The target is the X-Tfes XVIPCD domain-containing protein from Xanthomonas.

Target sequence: MPGLGNSGRTFSAGGAPLDPHQEARLRDDPLFKQALAGLDKLGPDAGVYTNQQDKERIAGALAVQAKLNRPPLPEIQDVIPNHTNGNIFATYKNPGNDMDVLRTHVDKAEAVKQPLAENLQKLEVANQQTMQASTQEASRAVDQPSHGALGMR

Starting binder: SNMTPKEVLKKTKKELPEQEFRAFKHGYLLILDYENGSPEEKKLVKDAKKDVKKYLDIIKRRKQ

In silico complex, binder last:
Amino acid sequence: MPGLGNSGRTFSAGGAPLDPHQEARLRDDPLFKQALAGLDKLGPDAGVYTNQQDKERIAGALAVQAKLNRPPLPEIQDVIPNHTNGNIFATYKNPGNDMDVLRTHVDKAEAVKQPLAENLQKLEVANQQTMQASTQEASRAVDQPSHGALGMR
Amino acid sequence: SNMTPKEVLKKTKKELPEQEFRAFKHGYLLILDYENGSPEEKKLVKDAKKDVKKYLDIIKRRKQ
């Protein structure tokens, strides 16, 4: 529910707890759902997680790292634990060559300490920054002689 | 004479259960991709070599 008056704007990215409707919306992020699917595929007996909270916290951390990776992972296809050092990898195989893989990772011990809500907010901020950059590019294209200039002027 | 990376993966796929093979493949390809990479990538290679050795030892024990 939006807050009454100006006081309802106390929420900020990464600062305040998410309400249930906002959290539910942010949980629809494709990278988060793909990370969850990867963890489901491992199962609870693989030594990576033993409860739903840890599973979700790891998934959120992986989604953030996949989004912020350069180049970003377009999707998460596999989740692979390294039991020697506690790293958990998210991977994307480029089409046509199963030897050509994008990778990112999180430390399991740190990931389970990061509340899911914080990582979902980081994803939202990153998505907003992508949209803001796209809007700025569109504005710059309108200011130049280009395809858009014909239609707008 | 020496096996190619694809031949190594084909052989190893037959010798490890699916989840162990996925972990082996990931570590093996990471080593190949990053051995000449940045300092951060080389740290990942060091850890991946330990994992790959673990799985090779498992394969060796299962053949005895």
């Amino acid at each position: 529910m939006p807050g009454l008056g100006n006081s309802g704007r106390t929420f900020s990215a990464g600062g305040a707890p998410l309400d249930p409707h906002q959290e539910a919306r942010l949980r629809d992020d494709p990278l988060f759902k793909q990370a969850l699917a990867g963890l489901d595929k491992l199962g609870p007996d693989a030594g990576v997680y033993t409860n739903q909270q840890d599973k979700e916290r790891i998934a959120g951390a992986l989604a953030v790292q996949a989004k912020l990776n350069r180049p970003p992972l377009p999707e998460i296809q596999d989740v692979i634990p390294n039991h020697t050092n506690g790293n958990i990898f998210a991977t994307y195989k480029n089409p046509g060559n199963d030897m050509d893989v994008l990778r990112t990772h999180v430390d399991k011990a740190e990931a389970v300490k990061q509340p899911l809500a914080e990582n979902l907010q980081k994803l939202e901020v990153a998505n907003q920054q992508t949209m803001q950059a796209s809007t700025q590019e569109a504005s710059r294209a309108v200011d130049q002689p280009s395809h858009g200039a014909l239609g707008m002027r | 004479s020496n096996m190619t990376p694809k031949e190594v993966l084909k052989k190893t796929k037959k010798e490890l259960p699916e989840q162990e093979f996925r972990a082996f493949k990931h570590g093996y390809l990471l080593i190949l991709d990053y051995e000449n990479g940045s300092p951060e990538e080389k740290k990942l290679v060091k850890d991946a070599k330990k994992d790959v050795k673990k799985y090779l030892d498992i394969i060796k024990r299962r053949k005895q």

All structures and binding changes described here are computed predictions, not laboratory measurements.

## L9V and K25F

True or false: with L9V and K25F, predicted binding falls below that of the starting design. False; it improves, and both mutations are carried forward. On binder helix 1, V9 packs against target M99, which leucine only grazed. On helix 2, F25 trades a salt bridge with target D98 for packing on target V101, which binder H26 and L29 now also reach. The added nonpolar contact may help, though neither mutation can be credited alone.

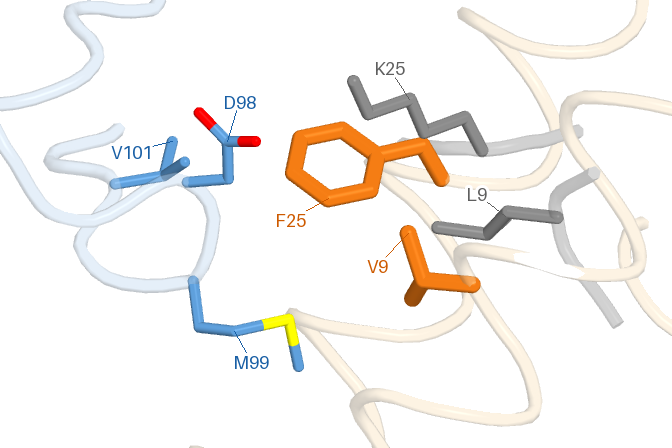
L9V and K25F, with old side chains in gray, new ones in orange, and target D98, M99 and V101 in blue. Each close-up shows one of several predicted models, with close polar atoms joined by dashes; some don't hold up in repeat predictions, and the text doesn't count them.

## H26S

If the binder carried H26S, would it bind more strongly? No, predicted binding weakens sharply. H26, on helix 2, rests against target I80, T91 and V101. Serine is probably too small to cover this strand surface, and the variant cannot be placed reliably on the target.

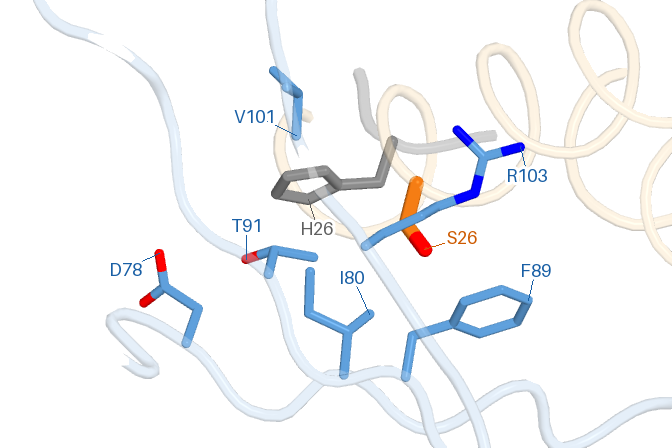
H26S with target I80, F89, T91 and V101.

## D47N

Assuming the D47N variant were built, would it beat the best design so far? Probably not; it is predicted to fall short. D47, on helix 3, hydrogen-bonds to target N85. Asparagine is similar in size but neutral, so the charge may matter, although the variant's contacts are too uncertain to tell.

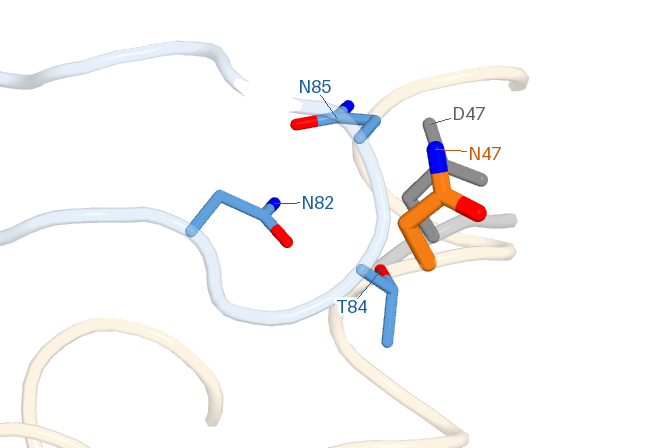
D47N with target N82, T84 and N85.

## H26I and D51Q

True or false: H26I with D51Q lowers predicted binding. True. Isoleucine removes the ring lying on target I80, T91 and V101, while glutamine lengthens a helix 3 side chain that hydrogen-bonds to target N82. Either could spoil the fit, and no dependable complex emerges.

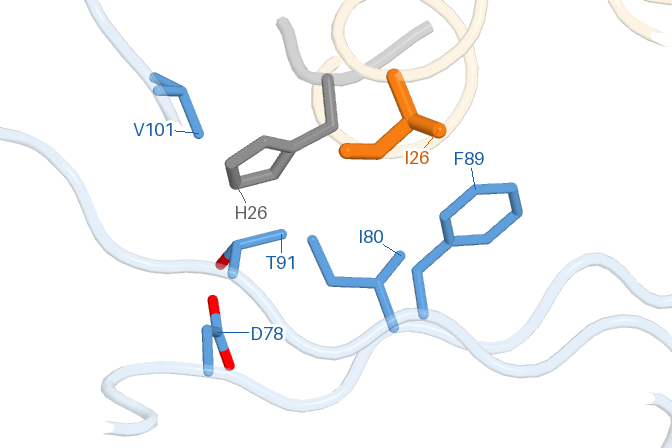
H26I with target I80, F89, T91 and V101.

## L29Q

Would L29Q strengthen binding? No, the variant is expected to bind far more weakly. L29, on helix 2, sits against target M99 and V101. Its replacement's contacts are uncertain, but a polar amide plausibly suits this greasy patch poorly.

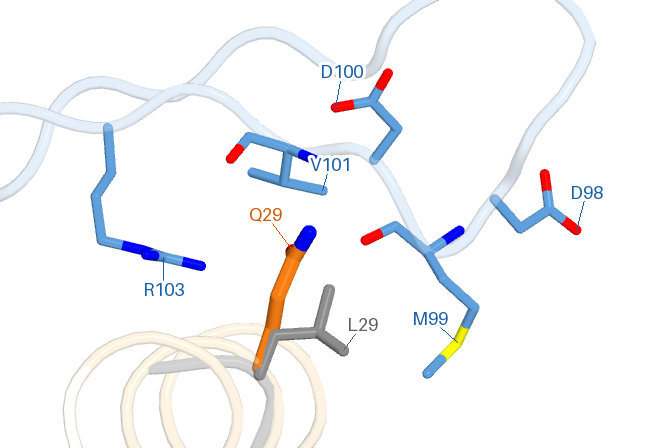
L29Q, laid onto the earlier design's pose, with target M99 and V101.

## K6Y and D33W

Would a variant built with K6Y and D33W outdo the best design so far? Probably not; predicted binding falls far short. K6, on helix 1, only brushes target M99, whereas D33, on helix 2, forms a salt bridge with target R103. Replacing that acid with a bulky ring seems the likelier cause, but the mutations come together and leave the binder's placement unclear.

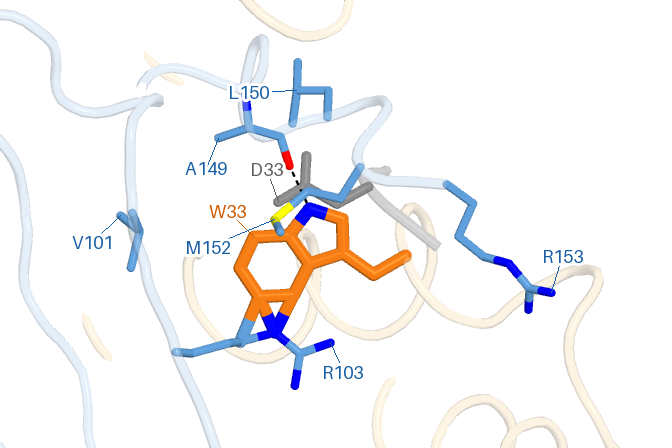
D33W with target V101 and R103.

## L29W and L30F

True or false: with L29W and L30F, the binder is predicted to bind less well. True. On helix 2, L29 meets target M99 and V101, and L30 meets target F89 and R103. The aromatic replacements remain hydrophobic but may be too bulky; there is no trustworthy arrangement to confirm this.

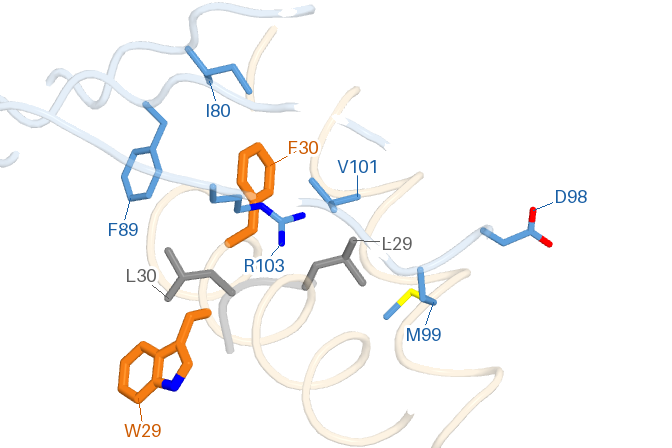
L29W and L30F with target F89, M99, V101 and R103.

## K54Y

If the binder carried K54Y, would binding get stronger? Yes, it is predicted to get much stronger, and the mutation is kept. K54, on helix 3, has no steady partner, while tyrosine packs against target H83, probably extending the interface with a ring-to-ring contact. Elsewhere, binder Q19, H26 and D51 gain packing contacts, while V9, R22 and F25 lose some.

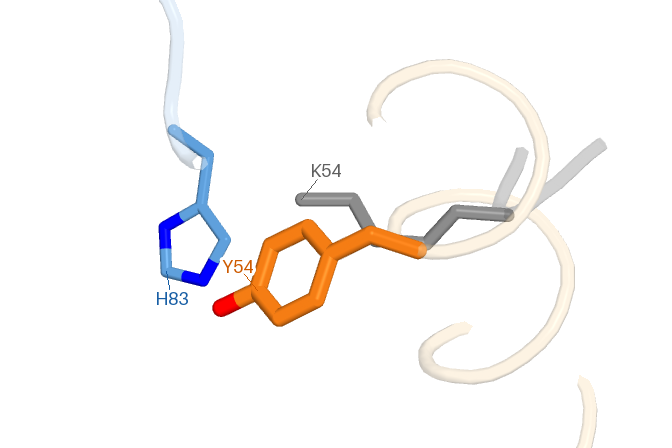
K54Y with target H83.

## Y54Q and Y55K

Assuming Y54Q and Y55K were made, would the variant beat the best design so far? Probably not; its expected binding is far weaker. Helix 3 loses both the ring that packs on target H83 and a neighbor that skims it, and the binder finds no clear placement. Losing Y54 likely contributes, but Y55K may too.

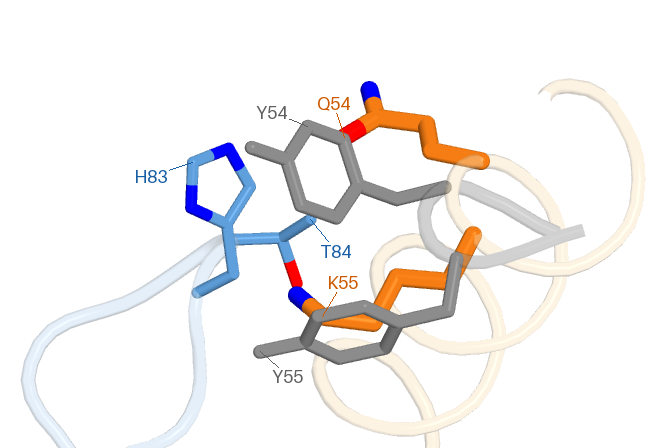
Y54Q and Y55K, laid onto the earlier design's pose, with target H83 and T84.

## H26F and L30G

True or false: H26F with L30G weakens predicted binding. True, and by a wide margin. Binder H26 packs on target I80 and F89, and binder L30 on target F89 and R103. Phenylalanine lacks histidine's polar nitrogens, while glycine removes a side chain and may loosen helix 2. The modelled complex is too uncertain to separate these effects.

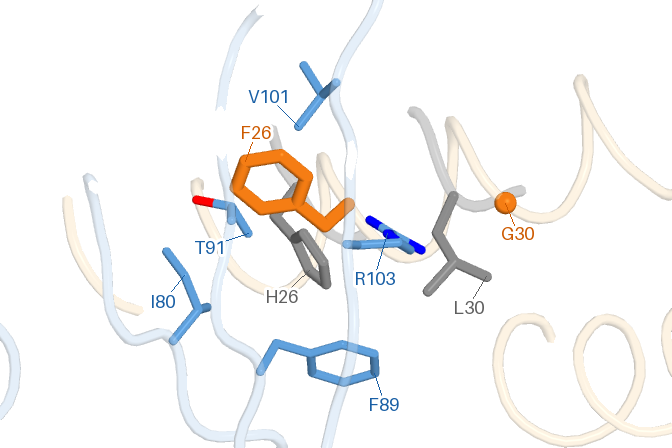
H26F and L30G with target I80, F89 and R103.

## L44N

Would the binder hold on more tightly with L44N? No, computed binding drops steeply. L44, on helix 3, leans on target H105. Polar asparagine may disrupt that packing or the helix itself, though its own contacts cannot be assigned.

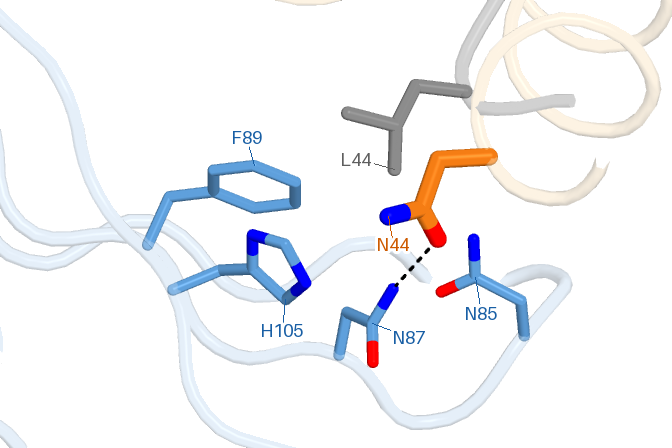
L44N with target F89 and H105.

## F25K and G27F

If built, would a variant with F25K and G27F surpass the best design so far? Most likely, yes; predicted binding improves, and both helix 2 mutations are carried forward. Restoring K25 exchanges packing on target M99 for a salt bridge and a backbone hydrogen bond with target D98. Where glycine has no lasting contact, F27 reaches target I80, P81, N82 and F89, apparently filling unused space. Either change could supply the gain.

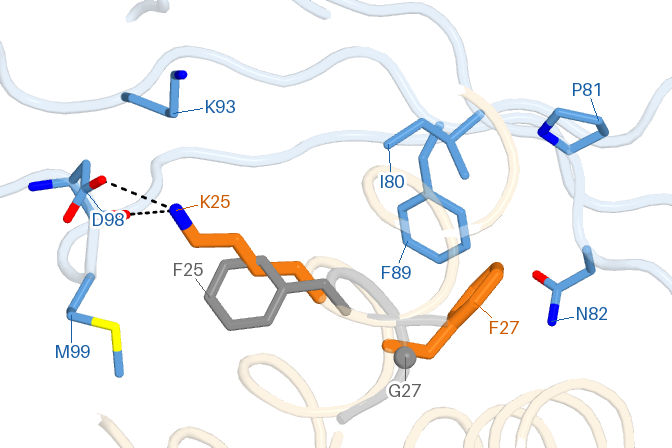
F25K and G27F with target I80, P81, N82, F89 and D98.

## L30A and D33T

True or false: L30A with D33T reduces predicted binding. True, greatly. On helix 2, A30 still touches target R103 but no longer reaches target F89, and T33 gives up the salt bridge to R103. Both losses plausibly matter, and new hydrogen bonds from binder H26 and D51 do not compensate.

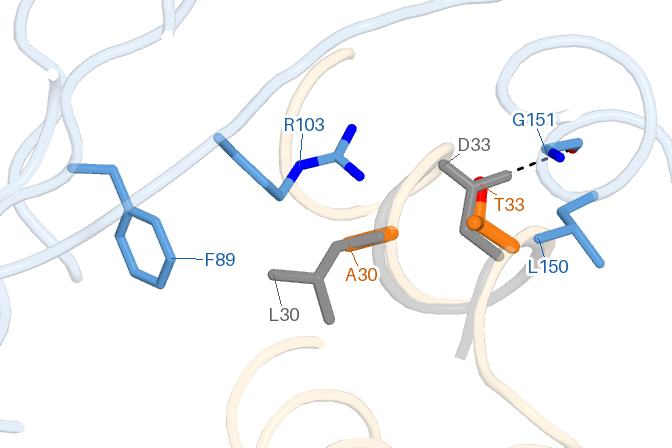
L30A and D33T with target F89 and R103.

## A23L and K25F

If the binder carried A23L and K25F, would binding strengthen? No, it is predicted to weaken greatly. On helix 2, L23 presses on target I80, which alanine hardly reaches, and F25 abandons target D98 for M99. Since K25F earlier accompanies an improvement, the lost salt bridge is an incomplete explanation. Leucine may crowd the interface, but the contacts do not settle this.

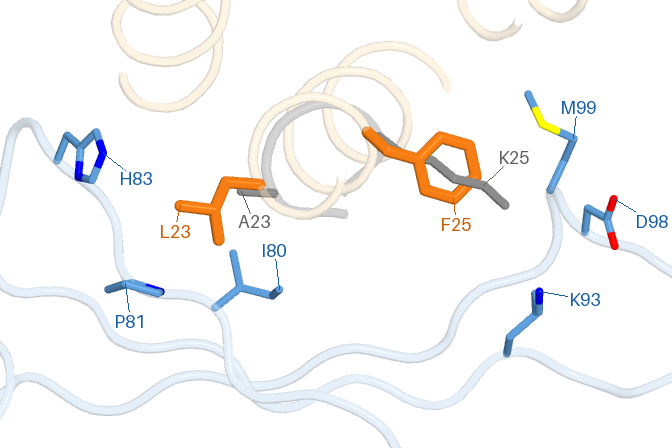
A23L and K25F with target I80, D98 and M99.

## V45A

Assuming the V45A variant were built, would it beat the best design so far? Probably not; their predicted binding is about even, and V45 stays. Neither side chain at this helix 3 position steadily contacts the target, which may explain the tolerance.

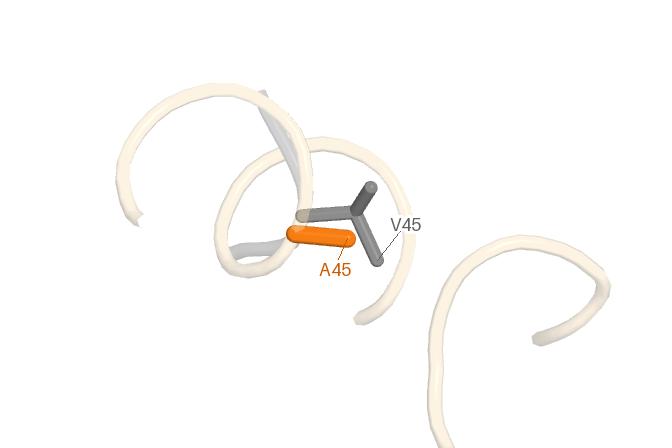
V45A, with no target residue close enough to be drawn.

## A23S and L30Q

True or false: with A23S and L30Q, expected binding declines. True. The helix 2 contacts do not show why: S23 still grazes target I80, and Q30 still lies against target F89 and R103. Polar groups may simply be less welcome beside I80 and F89.

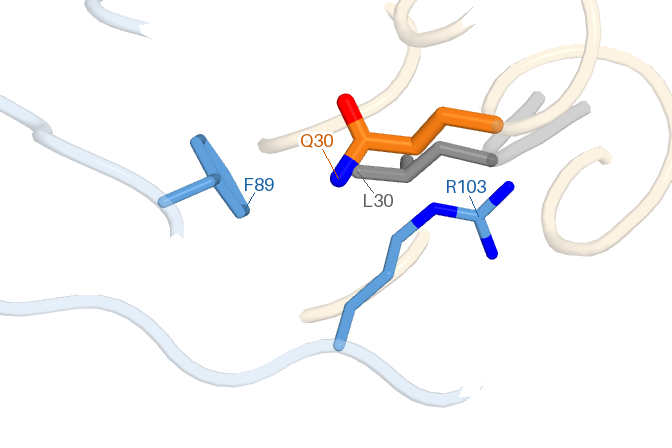
L30Q with target F89 and R103.

## D33N and Y34D

Would D33N with Y34D make binding stronger? No, the prediction is for much weaker binding. On helix 2, neutral N33 cannot keep the salt bridge to target R103, and D34 loses tyrosine's packing against that arginine. Moving the negative charge one position along apparently replaces neither interaction.

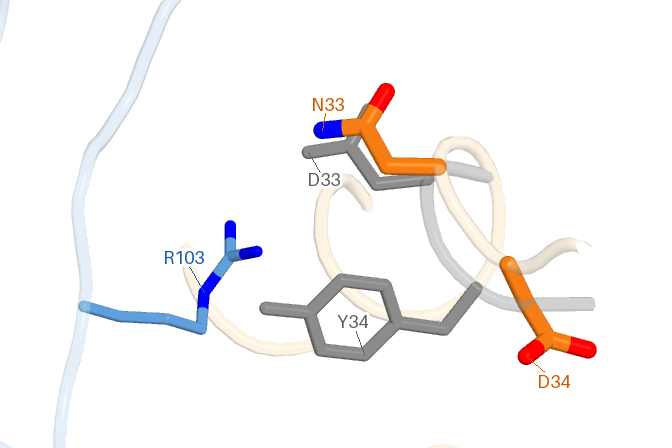
D33N and Y34D with target R103.

## What does this target want from a binder?

The best design overall carries L9V, G27F and K54Y, with K25 restored, and is predicted to bind far better than the start.

Final binder: SNMTPKEVVKKTKKELPEQEFRAFKHFYLLILDYENGSPEEKKLVKDAKKDVKYYLDIIKRRKQ

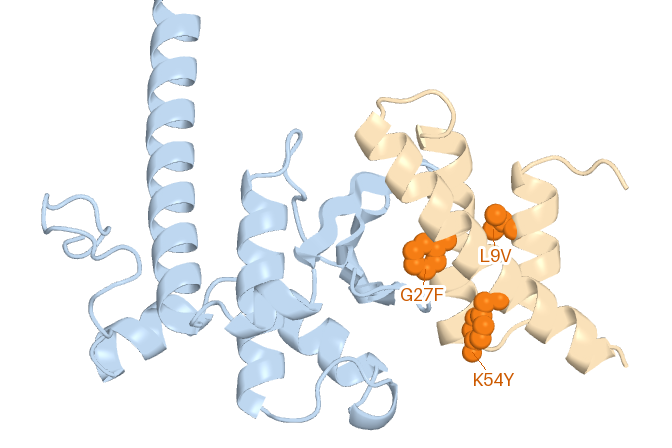
The final complex, with the target in pale blue, the binder in pale orange and side chains that differ from the start as orange spheres.

The predictions favor a binder whose helix 2 covers the target's strands around I80 and F89, with histidine at 26, an aromatic ring at 27 and leucine at 30. Nonpolar binder residues V9 and L29 meet target M99. Around this core, binder R22, K25 and D33 pair with the opposite charges of target D78, D98 and R103, and binder Y34 also packs on that arginine, though none of these four is tested alone. On helix 3, the predictions favor leucine at 44 against target H105, aspartates at 47 and 51 for hydrogen bonds along target N82 to N85, and especially tyrosine at 54 against target H83.

Single mutations argue against shrinking binder H26, making L29 or L44 polar, or neutralizing D47. Paired mutations suggest, less directly, that it is also best to avoid replacing L30, enlarging A23 or removing the charge of D33.